# Substitutions in a minibinder against a hemerythrin-like protein

The target was a hemerythrin-like domain-containing protein from Bdellovibrionota, possibly a single domain of it.

Target sequence: MSDNLKPFEWTESLTLGVSSMDQQHHQLVDLINKLVDELNKGEPSNIKKQFDTLCQFVVKHFSDEENLMQSEGFPGIETHKVIHKQLLEKVGTFASSIENGNLDKNGLMSFLTMWLKSHIMGIDKKYSEHINGKKGAA

Starting 63-residue minibinder: MKSLLEYFIELQSLIAGDDDYKKVEKVGELILENFKDDKKNKAMYELAEKNYYFEKELYLKNQ

Co-folded model of the target and the binder:
């Protein structure tokens, strides 16, 4: 029997100090944990609905991030957009698995967990440093 | 040895920070060498591979 999936825990290392994006990152965690609940329950239609809701929010979130980076003049915006596109393409492969009834639940959750941590702690930090450096350049 | 997640965070930070490509290459090649057969984390490995090769191709194009 497979282990129950564990919820993703928010930690202070995920806080960027950019209020609008910190809020959306909390919403991402909430949506991922709702997906954890649905995956543990095992109802395919509910899993699909929650996965689709999460993906719609990710698309919105990436658009809002890119708009923020543009408005703040972040020099790394084009690299960041490429990384967003590569993530969305990879997420699409899991959407196909859900449609076909062949979902690897553990693989999906491992991917989402690792992706969210690496995205925030690895790449989002750079735009937050840019934005906060402009404010705190004193 | 660091986990795949720890290396991927490092890779993304180096890519986003416009750091010395040799640092990006060191981490990227470690990921490729040590995690290509990680069936548990295949999707993350493939994403890391794609991120790294994009940077490598960009670097080589600009030499």
């Amino acid at each position: 029997m497979s282990d129950n999936l564990k919820p993703f825990e928010w930690t202070e290392s995920l806080t960027l100090g950019v209020s609008s994006m910190d809020q959306q990152h909390h919403q991402l965690v909430d949506l991922i944990n709702k997906l954890v609940d649905e995956l543990n329950k095992g109802e395919p239609s509910n899993i699909k609905k929650q996965f689709d809701t999460l993906c719609q929010f990710v698309v919105k979130h990436f658009s809002d991030e890119e708009n923020l980076m543009q408005s703040e003049g972040f020099p790394g915006i084009e690299t960041h957009k490429v990384i967003h596109k590569q993530l969305l393409e990879k997420v699409g492969t899991f959407a196909s698995s859900i449609e076909n009834g062949n979902l690897d639940k553990n693989g999906l959750m491992s991917f989402l967990t690792m992706w969210l941590k690496s995205h925030i702690m690895g790449i989002d930090k750079k735009y937050s440093e840019h934005i906060n450096g402009k404010k705190g350049a004193a | 040895m660091k986990s795949l997640l720890e290396y991927f965070i490092e890779l993304q930070s180096l890519i986003a920070g416009d750091d010395d490509y040799k640092k990006v290459e060191k981490v990227g090649e470690l990921i490729l060498e040590n995690f290509k057969d990680d069936k548990k984390n295949k999707a993350m490995y493939e994403l890391a591979e794609k991120n790294y090769y994009f940077e490598k191709e960009l670097y080589l194009k600009n030499q």

The site was a mostly helical surface. Binder helix 3 lay along target Val82 to Phe94 and reached Phe111, while helix 1 covered Met114 to Lys126. Below, residues numbered up to 63 are the binder's and higher ones the target's.

All structures and binding outcomes here were computed, and none was measured in an assay. Each design was built on the incumbent, the best design so far, and compared with it.

## Phe8Tyr + Phe54Lys

Phe8 in helix 1 rested on target Ser118, and Phe54 in helix 3 on Val82. The variant was predicted to be a worse binder than the incumbent and was dropped. Both new residues kept those partners, so the contacts left the loss unexplained, though both substitutions added polarity.

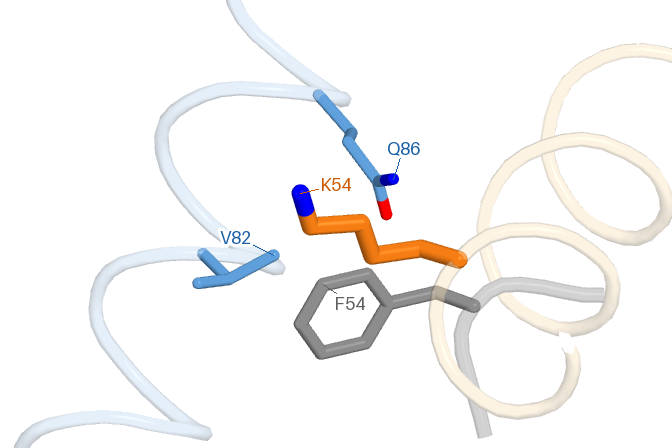
Phe54Lys near target Val82 and Gln86, with the old side chain gray, the new one orange and target residues blue. Throughout, dashed lines are the polar contacts of just the one model drawn; the discussion ignores those that don't recur across predictions.

## Glu46His + Lys50Ala

In helix 3, Glu46 formed a salt bridge with target Lys90, while Lys50 paired with Glu89 and lay against Gln86. The variant was expected to bind far more weakly and was discarded. His46 only grazed Lys90, and Ala50 hardly reached Gln86. Losing both charge pairs with little packing in return was the likely cost.

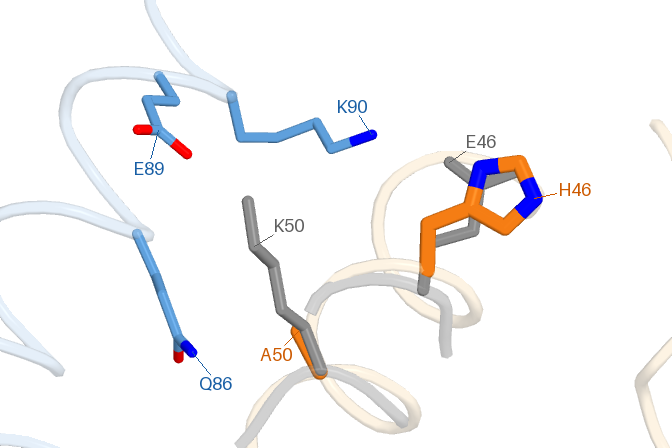
Glu46His and Lys50Ala with target Gln86, Glu89 and Lys90.

## Glu46Asp + Glu55Pro

Glu46 paired with target Lys90, and Glu55, further along helix 3, brushed Thr79. With these substitutions the modelled complex was less stable, so the incumbent stayed. Asp46 kept the salt bridge, and Pro55 had no lasting target contact. Proline may have disturbed the helix, although the shorter acid could also have contributed.

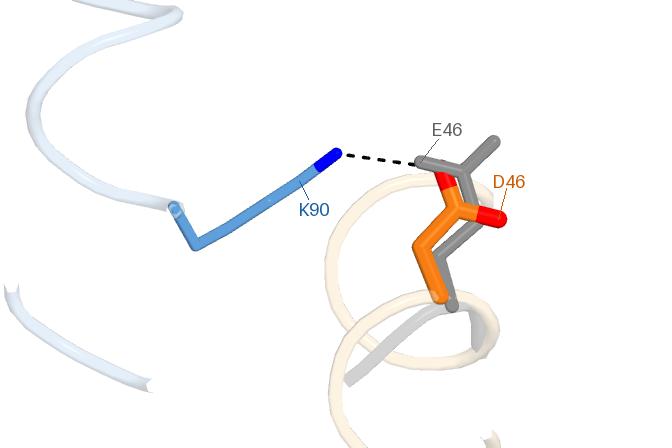
Glu46Asp beside target Lys90.

## Ala16Val + Lys50Phe

Ala16 in helix 1 sat against target Ile123 and Lys126, and Lys50 engaged Gln86 and Glu89. Predicted binding was compromised, and neither substitution was kept. Val16 additionally reached Phe74, while Phe50 retained Gln86 but gave up the salt bridge. Crowding by the branched valine or a poor fit of the ring could have been responsible.

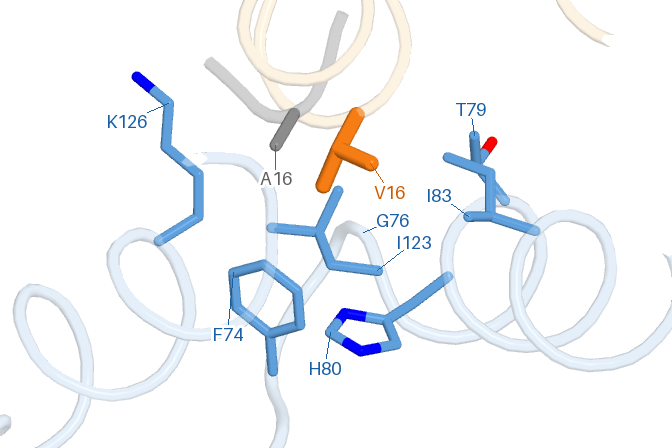
Ala16Val among target Phe74, Ile123, Lys126 and neighbouring residues.

## Leu47Phe + Lys50Met

Leu47 in helix 3 lay against target Gln86, Leu87 and Phe111, a turn from Lys50 and its bridge to Glu89. Predicted affinity rose, and this design became the incumbent. Phe47 kept the leucine's partners and added Lys90, while Met50 stayed on Gln86 without the bridge. The ring probably filled the largely nonpolar patch better, though the substitutions were not separated. The Glu89 charge pair appeared dispensable.

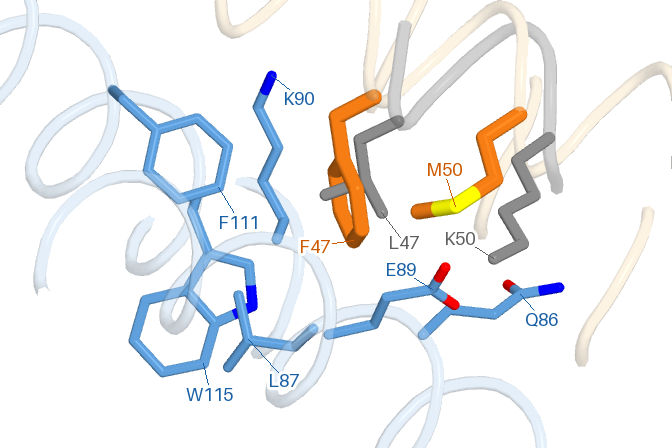
Leu47Phe and Lys50Met with target Gln86, Leu87, Glu89, Lys90, Phe111 and Trp115.

## Ala16Val + Glu46Lys

Ala16 touched target Ile123 and Lys126, and Glu46 still paired with Lys90. Computed binding strength shrank, and the design was set aside. Val16 again reached Phe74, but Lys46 scarcely met Lys90. Replacing an attractive pair with like charges plausibly hurt, and the valine may have added to it.

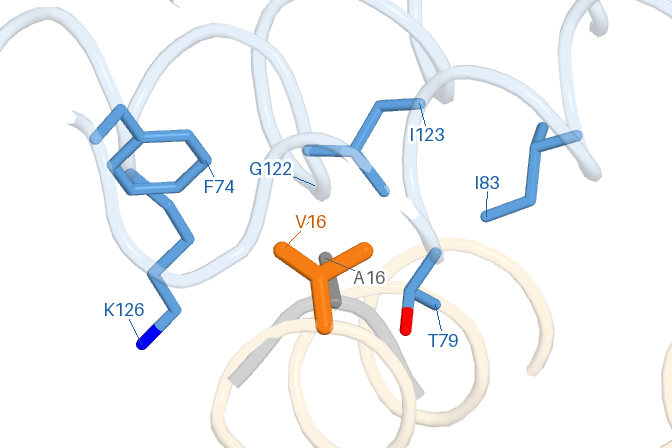
Ala16Val near target Phe74, Ile123 and Lys126.

## Ser13Tyr + Met44Val

Ser13 in helix 1 touched target Gly122 and hydrogen-bonded to Lys126. Met44 in helix 3 contacted Phe111, Met114 and Trp115. The variant was predicted to be a better binder and replaced the incumbent. Tyr13 spread over Gly122, Lys125, Lys126 and Glu129, hydrogen-bonding to the glutamate, while Val44 lost Trp115. Elsewhere, Ile15 and Asn51 picked up Ile83. Tyrosine seemed the likelier contributor, since its ring can cover lysine's aliphatic stem while its hydroxyl meets an acid.

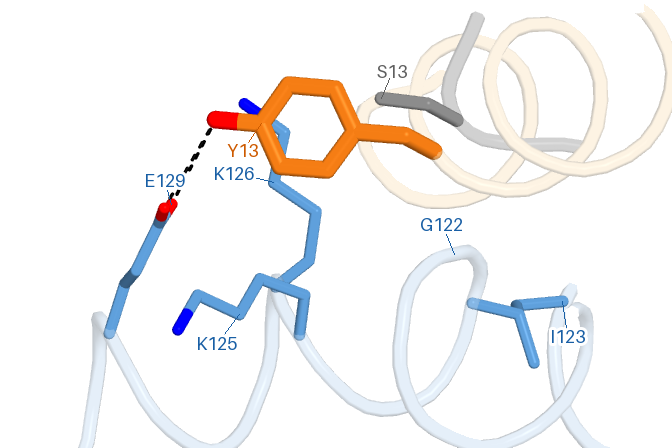
Ser13Tyr with target Gly122, Ile123, Lys125, Lys126 and Glu129.

## Met50Phe + Glu55Asp

Met50 leaned on target Gln86, and Glu55 just reached Thr79. The variant was expected to bind more weakly and was not retained. Phe50 still met Gln86, while Asp55 made no consistent contact. The contacts offered little explanation, but a rigid ring may have fitted less well than methionine, and aspartate favors helices less than glutamate does.

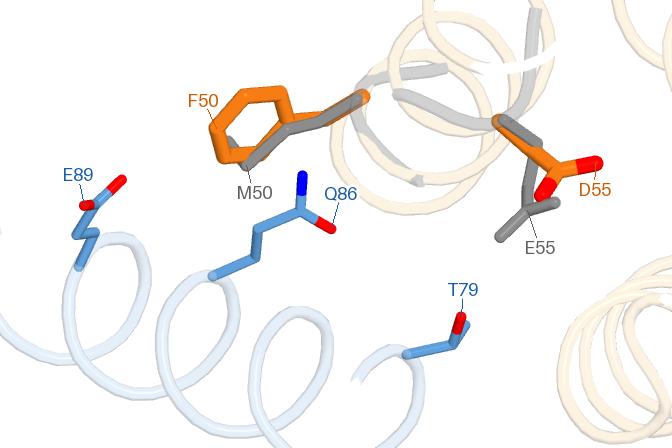
Met50Phe and Glu55Asp with target Thr79, Gln86 and Glu89.

## Asn51Leu + Phe54Thr

Asn51 in helix 3 touched target Ile83 and hydrogen-bonded to Gln86, and Phe54 covered Val82. The modelled complex was less stable, leaving the incumbent in place. Leu51 contacted Ile83 and Gln86 without the hydrogen bond, while Thr54 bonded to Gln86 but left Val82. That new bond apparently did not repay the lost amide interaction and aromatic cover.

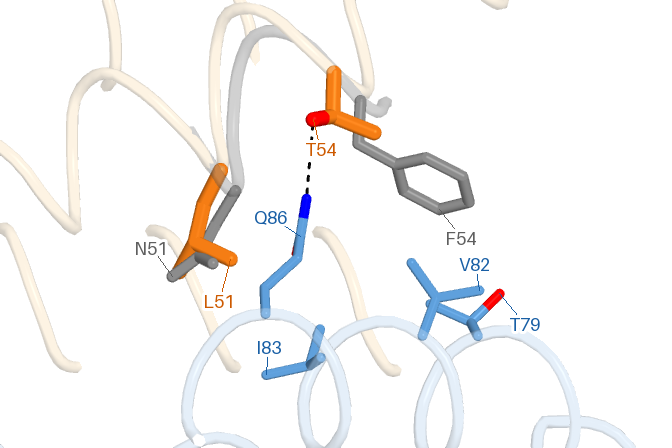
Asn51Leu and Phe54Thr with target Thr79, Val82, Ile83 and Gln86.

## Phe8Tyr + Phe47Trp

Phe8 rested on target Ser118, and Phe47 on Gln86, Leu87 and Phe111. Predicted binding was severely compromised, and the design was dropped. The binder could not be placed reliably, so no new contacts could be read. The indole may have been too large for position 47, although Tyr8 had also appeared in an earlier losing design.

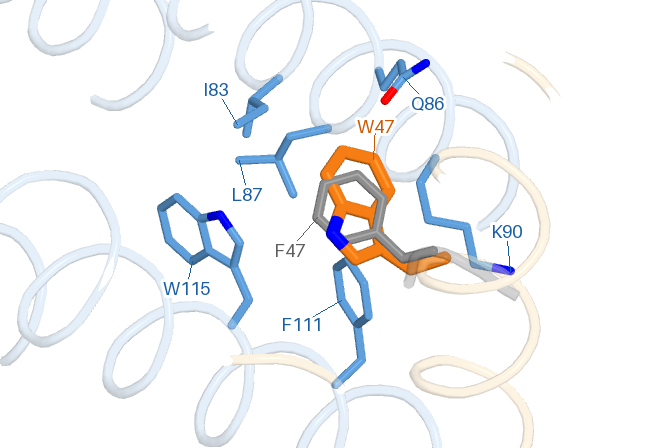
Phe47Trp near target Gln86, Leu87, Phe111 and Trp115.

## Ala16Val + Val44Phe

Ala16 adjoined target Ile123 and Lys126, and Val44 met Phe111 and Met114. Predicted affinity fell, so neither substitution was carried forward. Val16 added Thr79 and His80, and Phe44 reached Trp115. Extra contact thus did not ensure a better fit. Every design with Val16 had lost, suggesting limited room there, though valine was never tested alone.

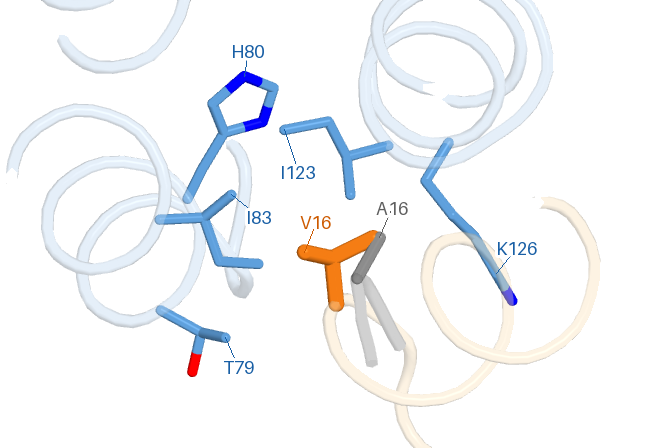
Ala16Val with target Thr79, His80, Ile83, Ile123 and Lys126.

## Ile9Asp + Phe47Trp

Ile9 in helix 1 lay on target Ser118 and Met121, and Phe47 on Gln86, Leu87 and Phe111. Computed binding strength shrank sharply, and the incumbent stood. Again no dependable binding arrangement emerged. The repeat strengthened the suspicion against Trp47, but putting a charge against nonpolar Met121 could also have been costly.

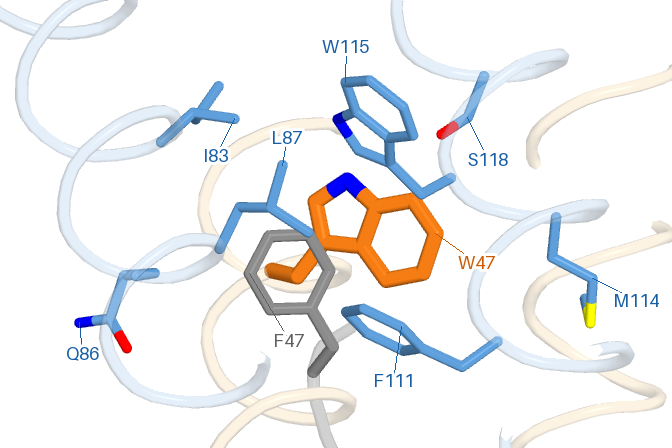
Phe47Trp among target Ile83, Leu87, Phe111, Met114 and Trp115.

## Phe8Met + Val44Met

Phe8 contacted target Ser118, while Val44 contacted Phe111 and Met114. The variant was predicted to be a better binder and became the incumbent. Met8 barely reached Ser118. Met44, the starting residue restored, regained Trp115, and Phe47 now also met Trp115 and Lys90. A flexible chain at 44 and less bulk at 8 may have let the helices settle better, but their shares were unresolved.

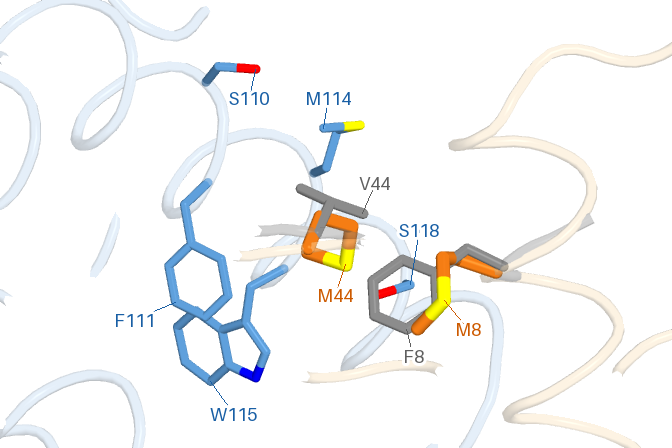
Phe8Met and Val44Met with target Ser110, Phe111, Met114, Trp115 and Ser118.

## Tyr13Glu + Glu46Arg

Tyr13 lay across target Gly122, Lys125 and Lys126 and bonded to Glu129, while Glu46 paired with Lys90. The variant was expected to bind far more weakly and was discarded. Its position on the target was too uncertain to assign contacts. Besides removing the ring, the substitutions presumably set like charges together, Glu13 near Glu129 and Arg46 near Lys90.

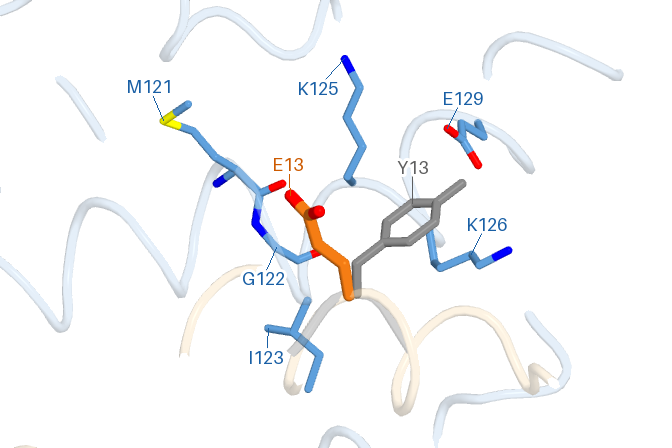
Tyr13Glu, laid onto the earlier design's pose, near target Gly122, Lys125, Lys126 and Glu129.

## Gln12Arg + Ala43Ser

Gln12 in helix 1 touched target Ser118, Gly122 and Ile123, and Ala43 in helix 3 sat against Phe94 and Phe111. The modelled complex was less stable, and the design was not kept. Arg12 gained a hydrogen bond to Ser118 but left Gly122, Ser43 lost Phe94, and Asn51 slipped off Ile83. A hydroxyl probably suited the aromatic patch poorly, and the longer arginine may have shifted the fit.

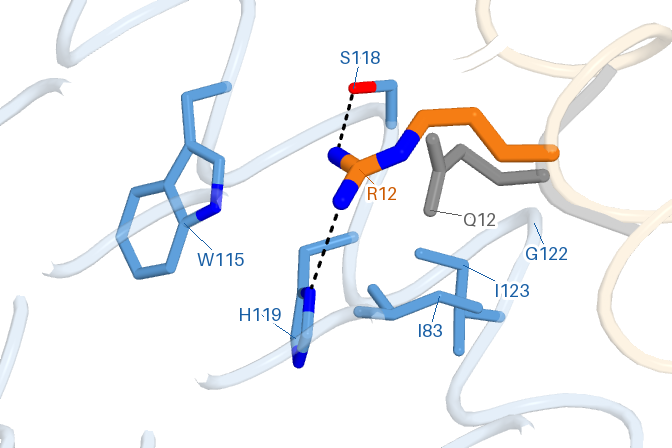
Gln12Arg near target Ser118, Gly122 and Ile123.

## Met8Tyr + Asn51Ser

Met8 grazed target Ser118, while Asn51 touched Ile83 and hydrogen-bonded to Gln86. Predicted binding was badly compromised, and the incumbent remained. Tyr8 rested on Ser118, but Ser51 hardly reached Gln86, and Gln12, Ile15 and Ala43 lost contacts. Serine was probably too short to replace the amide, and Tyr8 had accompanied a loss each time it appeared.

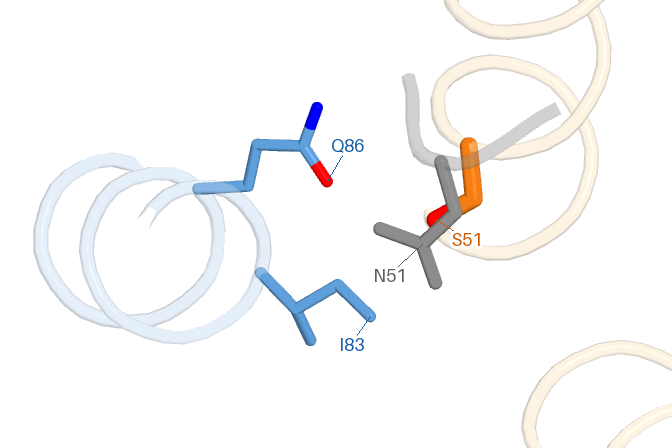
Asn51Ser with target Ile83 and Gln86.

## Ile9Tyr + Ala16Tyr

Ile9 met target Ser118 and Met121, and Ala16 met Ile123 and Lys126. Predicted affinity fell steeply, and the design was dropped. No trustworthy placement was found. Large rings on this face of helix 1 may have held it off the target, consistent with the losses seen with valine at 16.

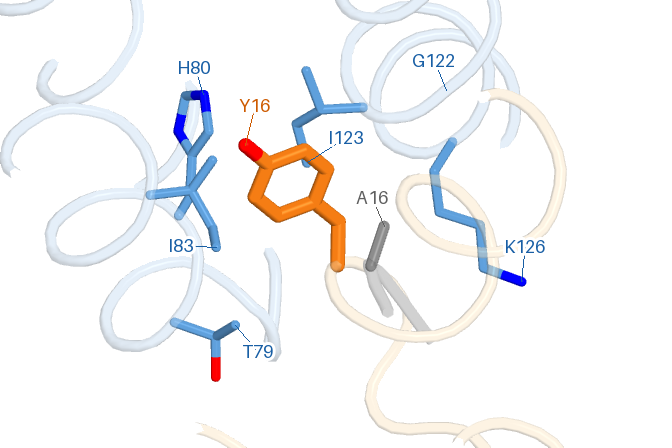
Ala16Tyr near target Thr79, His80, Ile83, Ile123 and Lys126.

## What this target wants from a binder

The best design carried Phe8Met + Ser13Tyr + Leu47Phe + Lys50Met, with Met44 restored. It was predicted to bind far better than the start, with a confidently modelled interface.

Final sequence: MKSLLEYMIELQYLIAGDDDYKKVEKVGELILENFKDDKKNKAMYEFAEMNYYFEKELYLKNQ

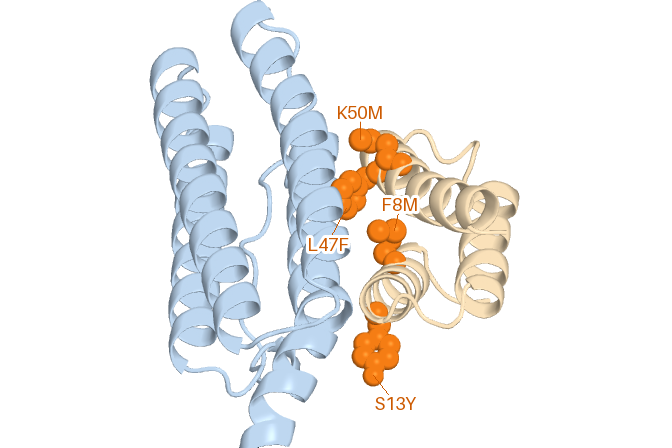
The final complex, with the target pale blue, the binder pale orange and side chains differing from the start as orange spheres.

Substitutions were always paired, so preferences at single positions remained inferences. On helix 3, the predictions favored nonpolar Ala43, Met44 and Phe47 against the target patch formed by Leu87, Phe94, Phe111, Met114 and Trp115, with Phe54 covering Val82. Around that patch they favored glutamate at 46 for Lys90, flexible methionine at 50, and asparagine at 51 for hydrogen bonding to Gln86.

On helix 1, they favored tyrosine at 13 for Lys125, Lys126 and Glu129, nonpolar Ile9 on Met121, Gln12 and small Ala16 beside Ile123, and methionine at 8. Binder Leu4, Leu5 and Asn41 also contacted Met114 but were never varied.

The predictions argued against tryptophan at 47, tyrosine at 8, anything larger than alanine at 16, positive charge at 46, and loss of the amide at 51.